Q: What is the target, and where is the site?

A: It is a bacterial NTF2 domain protein. The site spans an exposed strand edge, nearby loops and a helix bearing leucines and basic residues.

Q: Here is the target: MGELLSIIKTGLETEQSAIAGLKEPVVSEYFQTLNAGNFTATSQLFAVDGALQPPFEEVVIGPEAIAAYLEQEARGIELQPQQAESTLLNNGCTEVEVVGKVHTPWFSVNVCWMFILSPTKEIFLVKVELLAGLQDLLQMRNNKNNKQAAEL

And the starting minibinder, 77 residues long: QTYEEFLEELEGIPIEELAKLAIEEYEKSGHLVFDEDLSDEEKLEFAKKFVRKQKKYYRRLVRKERKKVLKKLKKLQ

Predicted complex (target, then binder):
Amino acid sequence: MGELLSIIKTGLETEQSAIAGLKEPVVSEYFQTLNAGNFTATSQLFAVDGALQPPFEEVVIGPEAIAAYLEQEARGIELQPQQAESTLLNNGCTEVEVVGKVHTPWFSVNVCWMFILSPTKEIFLVKVELLAGLQDLLQMRNNKNNKQAAEL
Amino acid sequence: QTYEEFLEELEGIPIEELAKLAIEEYEKSGHLVFDEDLSDEEKLEFAKKFVRKQKKYYRRLVRKERKKVLKKLKKLQ
Repeated sequence: MGELLSIIKTGLETEQSAIAGLKEPVVSEYFQTLNAGNFTATSQLFAVDGALQPPFEEVVIGPEAIAAYLEQEARGIELQPQQAESTLLNNGCTEVEVVGKVHTPWFSVNVCWMFILSPTKEIFLVKVELLAGLQDLLQMRNNKNNKQAAEL
Repeated sequence: QTYEEFLEELEGIPIEELAKLAIEEYEKSGHLVFDEDLSDEEKLEFAKKFVRKQKKYYRRLVRKERKKVLKKLKKLQ
């Protein structure tokens, strides 16, 4: 799981190609329907209590709320998944970690999607993380400041 | 570092300083790349909004952690 994030940090971003390692049709359909602007179809991939967690926001629970959220917030974005890794969990769920990019009219950003799929391949959770968070930023700032004398 | 300590540090830095640092580090790292047509002022406004959104998120996380601590303390009573 952490190996995929490590690959991103070491700069495996040189080419956008076919989605390597993507084995779950429901995950492919999530990206396809969302990029097509068919947010109702996207929402129907979720379990009845399934959730979407956008980056730095509260979870959105249930297909109706998810469709409404996407109608308001997902216009004009393009998801570009690049690489995926699936793991079968002990409870019969499947975890799919996808790394790639999101393009908006103003910027592109590296993103990690974490899917939890039910045994019947409905989406229980999609957690979206940006690889551009303030936590890392402050760590970098604090490391530079550690060169100051801290004897006091 | 706890979320509360992180949030305290974050709140103590002027938003303009955070936003400028974010722009510099994002473009250097390549994790976030602005459209080449954006002006410096447009980039700064985006970065400020991005910082505010993350601050709001971490405030929510701190509130959630405080609720968990309060529930544990009530069980020990």

How do they meet?

A: Every structure and binding effect here is computed, not measured. The binder's first two helices face the target's L134, L137, L138 and R141. Its short strand pairs with the target's strand around S108, and helix 3 crosses the target's F56, E57 and E58. Positions above 100 always belong to the target. Each variant is compared with the baseline, the best design so far.

Q: Do E25→Q and Y26→R raise binding?

A: They don't; predicted binding falls sharply. In helix 2, E25 forms a salt bridge with the target's K144, and Y26 lies against A132, hydrogen-bonding to its backbone. Losing the charge and the ring may both matter, but the variant has no reliable pose to inspect.

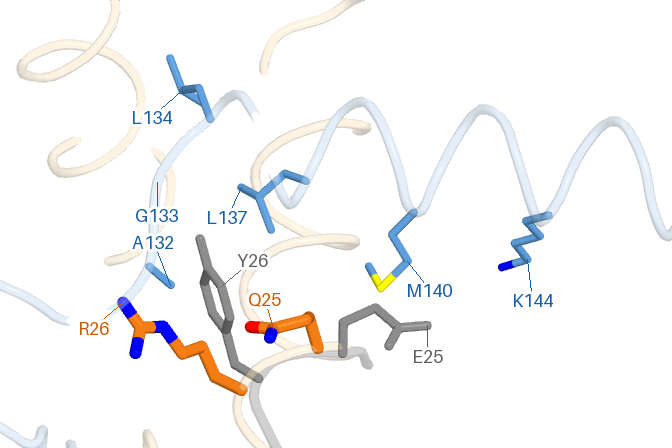
Y26→R and E25→Q near the target's A132, L137 and K144, with old side chains gray, new ones orange and target residues blue. Only one of the repeated predictions is pictured each time, with dashes for its possible hydrogen bonds; a bond that most other predictions lack is treated as absent in the text.

Q: Suppose we introduce E9→M, L32→P and D35→L. What happens?

A: Predicted binding drops steeply, and the pose is uncertain. Helix 1's E9 loses the group that hydrogen-bonds to N142, and the loop's D35 normally meets W106. Strand residue L32 packs against F107 and V109; proline could distort that strand, though its effect isn't isolated.

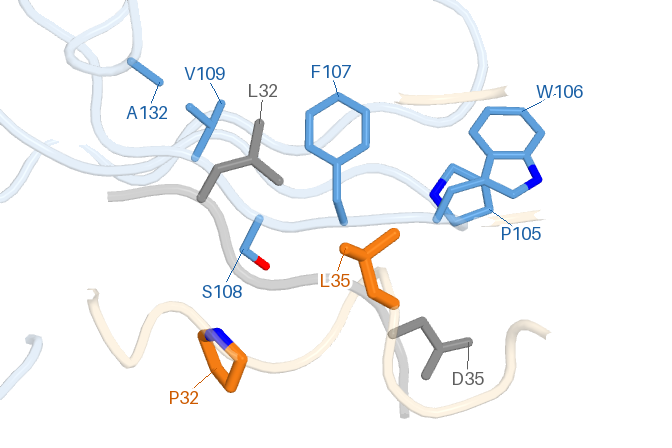
L32→P and D35→L, overlaid on the baseline pose, near the target's W106, F107 and V109.

Q: Do F6→I and L21→E disrupt association?

A: No, the prediction improves, and this becomes the baseline. In helix 2, E21 keeps leucine's packing against L137 and R141 and adds a salt bridge to R141. In helix 1, I6 retains Q135 but gives up L134 and L138. The binder's Y26 also shifts its backbone hydrogen bonding from A132 to G133 and L137. Either mutation could be responsible.

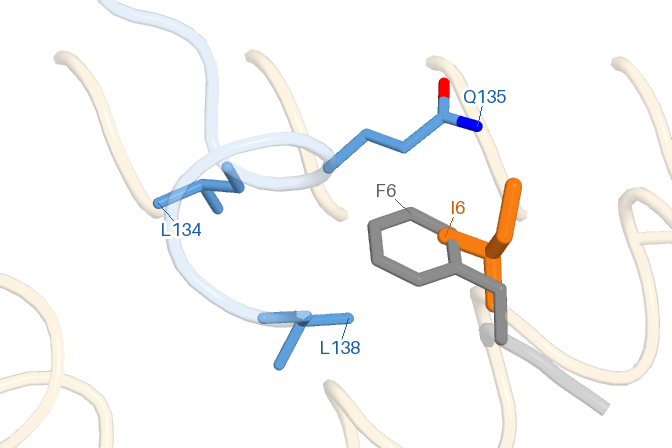
F6→I beside the target's L134, Q135 and L138.

Q: Will L38→F and R60→A let the binder engage more strongly?

A: No, far less strongly in the model. Loop residue 38 still packs against W106, but the binder's F46 loses that contact, perhaps through crowding. In helix 3, alanine gives up arginine's salt bridge and nearly all its packing with the target's E58.

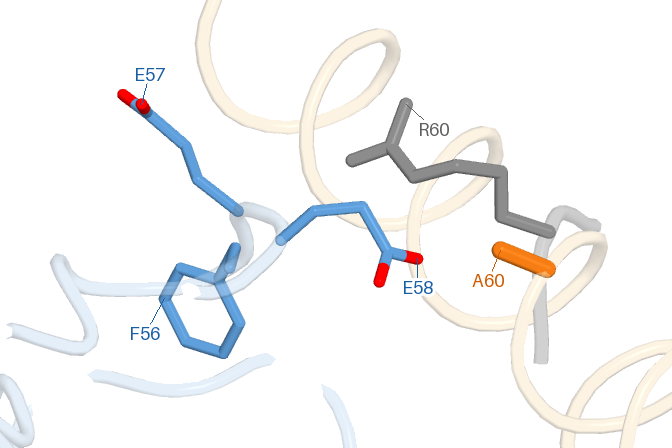
R60→A beside the target's F56, E57 and E58.

Q: Say whether E21→L, H31→N and F46→I raise binding.

A: They don't; predicted binding is flat, so the baseline stands. L21 loses the R141 salt bridge. In the loop before the strand, N31 keeps the N110 hydrogen bonds and adds one to L131's backbone. Helix 3's I46 still contacts W106 and F107. Gains and losses may cancel.

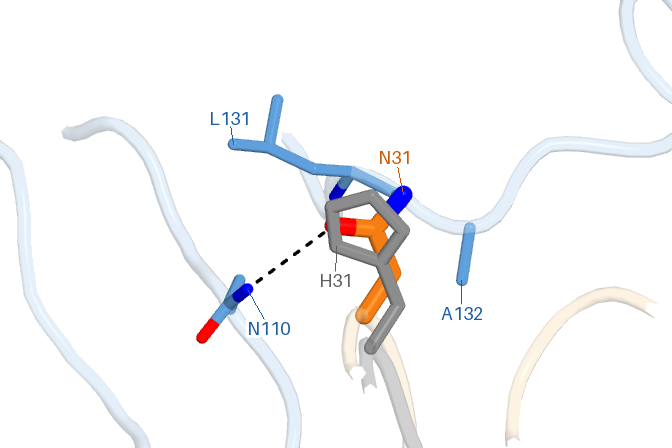
H31→N beside the target's N110, L131 and A132.

Q: What happens with E21→K, D35→T and Y58→F?

A: Computed binding decreases. K21 brings a positive charge near R141, losing the salt bridge and most packing, a plausible cause. The binder's F58, in helix 3, lacks the hydroxyl that bonded to Q135. T35 preserves the W106 contacts.

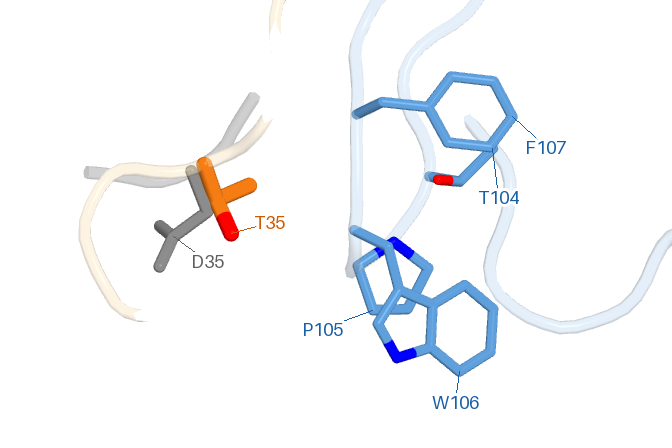
D35→T beside the target's P105, W106 and F107.

Q: Do I6→Y, I13→W and Q54→I disrupt association?

A: Yes, severely in the prediction, and the pose shifts. Y6 moves from Q135 to L138, while the loop's W13 loses isoleucine's contact with R141. In helix 3, I54 cannot make glutamine's hydrogen bond to L134's backbone. The E21 salt bridge goes too, so the damage is widespread.

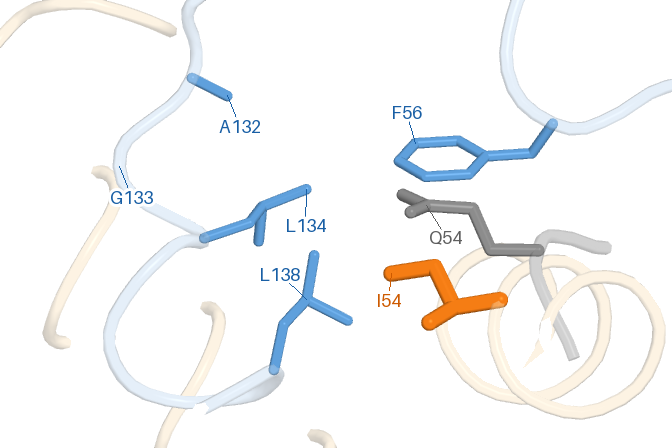
Q54→I beside the target's F56, G133 and L134.

Q: Will I13→W, E21→D and V33→T strengthen engagement?

A: No, it is predicted to weaken. W13 contacts R141, and the strand's T33 still pairs with S108 through its backbone. D21 keeps the salt bridge but loses glutamate's packing, probably because it is shorter. The binder's E25 also loses its bridge to K144.

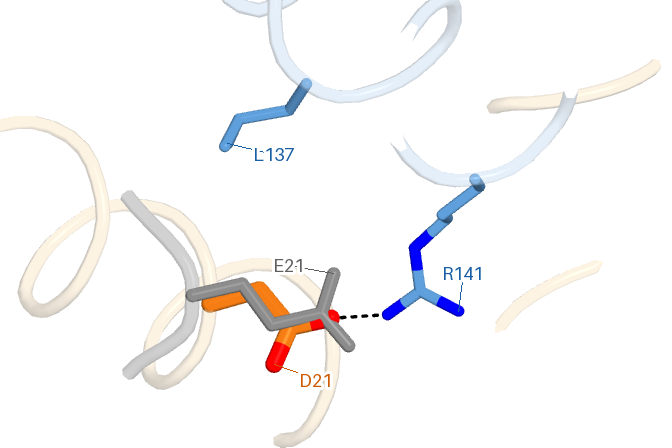
E21→D beside the target's L137 and R141.

Q: Do I13→F and A22→L raise binding?

A: They don't; they lower it in the model. F13 still meets R141, and L22 in helix 2, like alanine, only grazes the target. The added bulk may unsettle neighbors, since E25 loses K144 and Y26 loses G133.

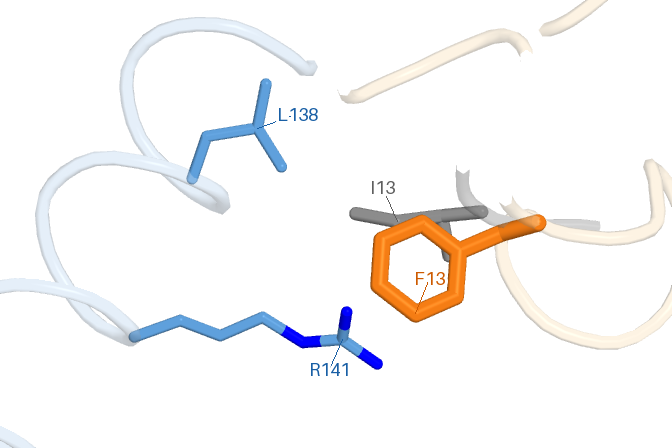
I13→F beside the target's L138 and R141.

Q: Suppose we introduce E21→D and V33→I.

A: Predicted binding decreases. I33 preserves the strand pairing. D21 keeps the salt bridge and touches L137, but no longer packs against R141, and Y26 loses contacts with G133, L137 and M140. Both aspartate variants suggest that charge alone is insufficient here.

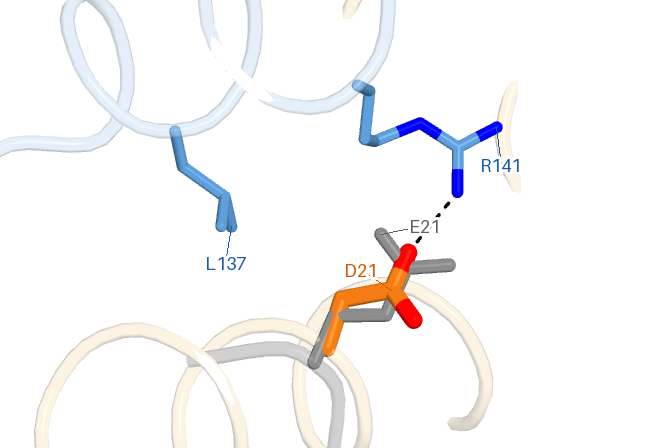
E21→D beside the target's L137 and R141.

Q: Do A22→M and F46→I disrupt association?

A: No, modelled association improves, giving a new baseline. Where alanine only brushed L137, the long, flexible methionine reaches L134 and adds hydrophobic packing. I46 retains W106 and F107, while the binder's F50 moves from A132 to F107. Methionine's reach is a plausible explanation, though it isn't tested alone.

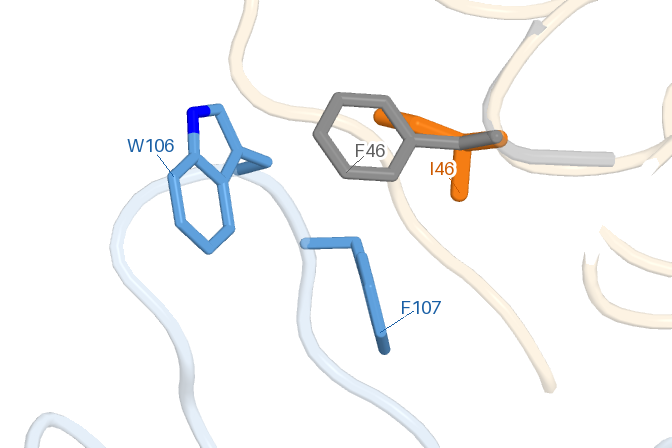
F46→I beside the target's W106 and F107.

Q: Will H31→N and D35→P strengthen engagement?

A: No, it is predicted to stay about the same, and neither is kept. N31 again adds a hydrogen bond to L131's backbone. P35 still packs against W106 but, lacking an amide hydrogen, loses the backbone bond. The two may offset each other.

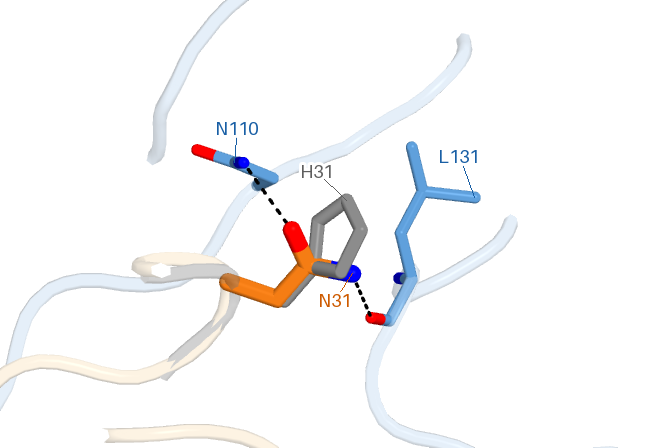
H31→N beside the target's N110 and L131.

Q: Say whether Y3→N, F50→M and R60→L raise binding.

A: They do in the prediction, and all three enter the baseline. Position 3, in helix 1, has no lasting target contact either way. In helix 3, M50 gives up phenylalanine's contacts with F107 and L130. L60 loses the salt bridge but still packs against the target's E58. The binder's Y57 gains a hydrogen bond to the target's Q53, while its Y58 loses one to Q135. These contacts don't readily explain the gain.

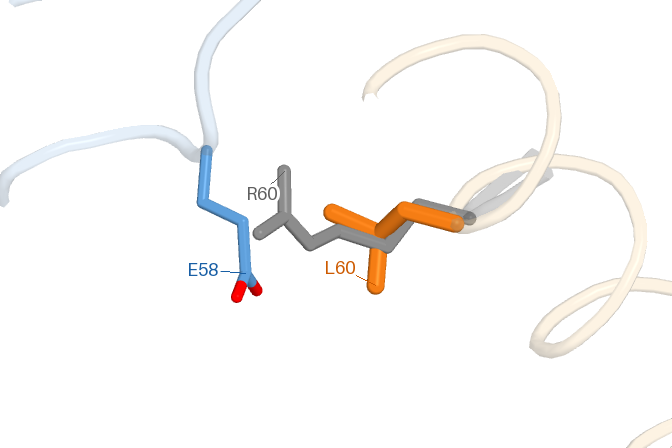
R60→L beside the target's E58.

Q: What happens with E9→L and L18→A?

A: Computed binding decreases. L9 keeps L138 but cannot hydrogen-bond to N142. Position 18 hardly reaches the target, so shrinking it may instead loosen helix 2, where E25 loses K144 and Y26 loses G133.

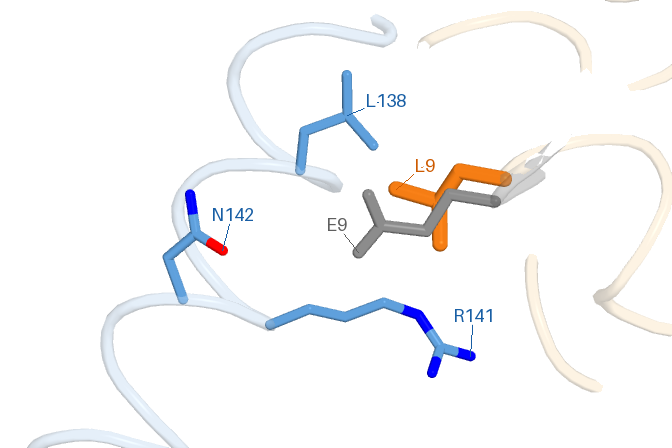
E9→L beside the target's L138, R141 and N142.

Q: Do Y57→F and L60→F disrupt association?

A: No, it is essentially unaffected in the model, and the baseline stays. In helix 3, F57 still packs against the target's F56 and E57, and F60 against the target's E58. The hydrogen bond to the target's Q53 and the salt bridge from the binder's K64 disappear, apparently at little cost.

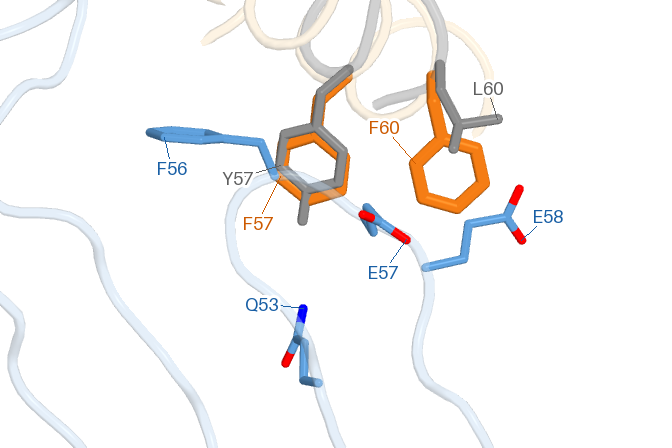
Y57→F and L60→F beside the target's Q53, F56, E57 and E58.

Q: Will V33→I, K55→N and L60→I strengthen engagement?

A: No, the predicted engagement is weaker. I33 still pairs with S108, helix 3's position 55 still just brushes L134, and I60 still meets the target's E58. Those contacts explain little, although elsewhere the binder's H31 loses its side-chain hydrogen bond to N110.

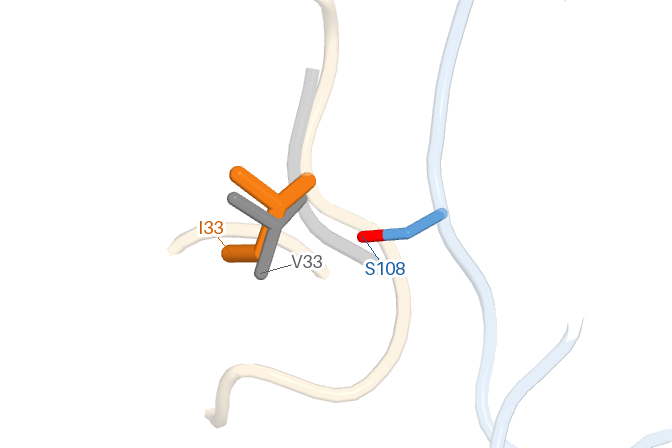
V33→I beside the target's S108.

Q: Do L10→I and I13→W raise binding?

A: They don't; predicted binding falls. In helix 1, I10 loses leucine's contacts with L134 and L138, and W13 leaves R141 to pack against that pair. I6 and E9 lose packing too, suggesting that the large ring displaces the helix.

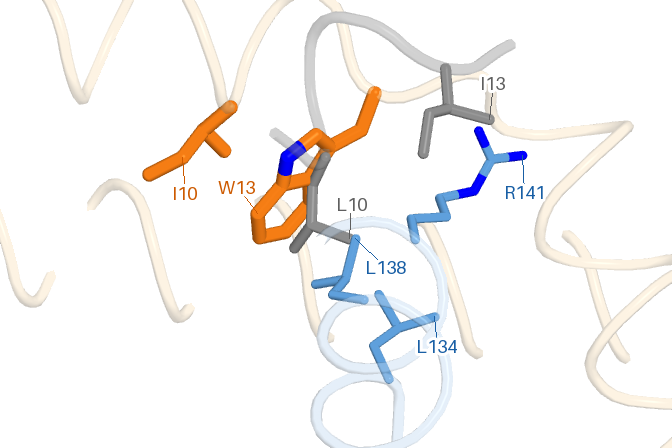
I13→W and L10→I beside the target's L134, L138 and R141.

Q: Suppose we introduce Y26→T and F34→P.

A: Modelled binding decreases greatly. Tyrosine spans A132, G133 and M140 and hydrogen-bonds to G133's backbone, whereas the short threonine scarcely reaches A132. In the strand, P34 gives up most of phenylalanine's packing against F107 and may strain the backbone.

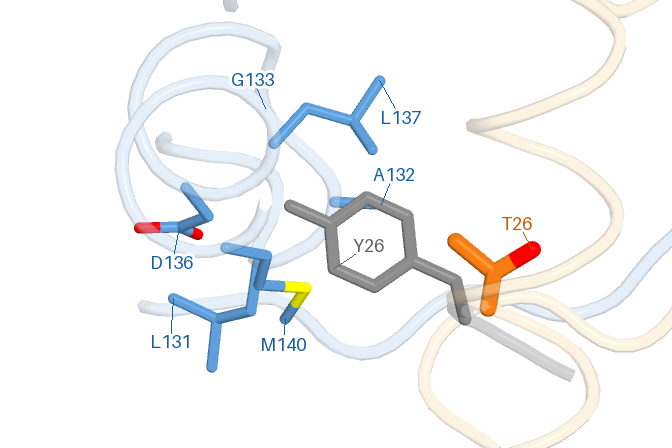
Y26→T beside the target's A132, G133 and M140.

Q: Do Y26→R, Q54→H and L60→W disrupt association?

A: Yes, the predicted loss is large. R26 keeps the G133 hydrogen bond but loses the ring's packing. H54 still bonds to L134's backbone but loses A132 and G133. W60 gains a hydrogen bond to the target's E58, while K64 loses its salt bridge there. Every variant replacing Y26 fares far worse, which suggests the ring matters, though each carries other mutations.

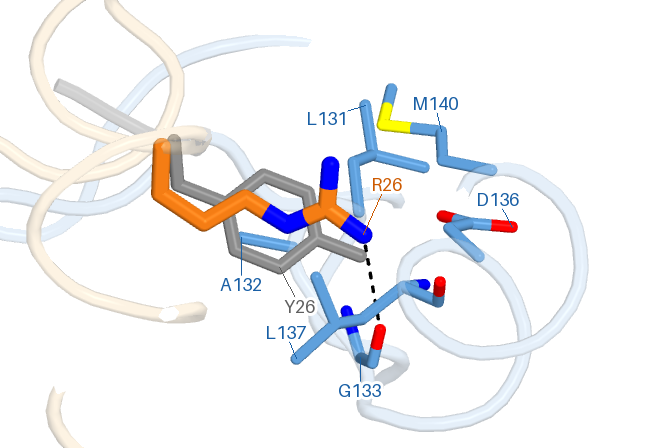
Y26→R beside the target's A132, G133 and M140.

Q: Which design comes out best?

A: The one carrying Y3→N, F6→I, L21→E, A22→M, F46→I, F50→M and R60→L. Its modelled interface is confident, and it is predicted to bind far better than the start.

Its sequence is: QTNEEILEELEGIPIEELAKEMIEEYEKSGHLVFDEDLSDEEKLEIAKKMVRKQKKYYRLLVRKERKKVLKKLKKLQ

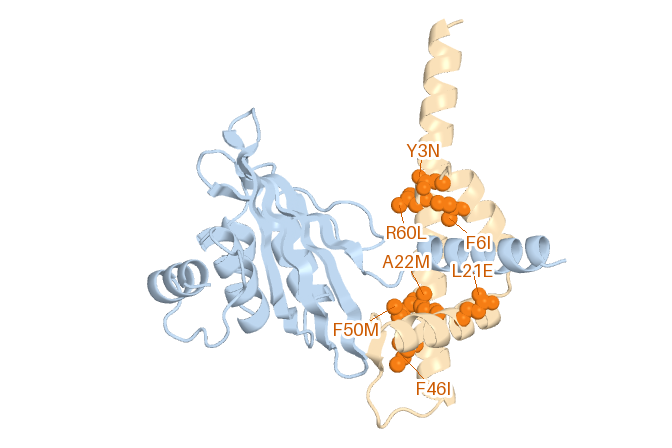
The final complex, with the target pale blue, the binder pale orange and side chains that differ from the start as orange spheres.

Q: What does this target want from a binder?

A: Mutations come in groups, so single-position preferences are inferences. Around the target's A132 to L134, the predictions favor tyrosine at binder position 26 and glutamine at 54, each combining packing with backbone hydrogen bonding. They favor leucine at 10 and methionine at 22 against L134, and glutamates at 21 and 25 facing R141 and K144.

Along the target's W106 to N110, they favor an intact binder strand with hydrophobic L32 and F34, a hydrogen-bonding side chain at 31, and a hydrophobic one at 46, where isoleucine suffices. Against the target's E58, binder position 60 needs no charge; leucine or phenylalanine serves.

They disfavor replacing Y26 or Q54, proline at 32 or 34, aromatic bulk at 13, and lysine or aspartate at 21.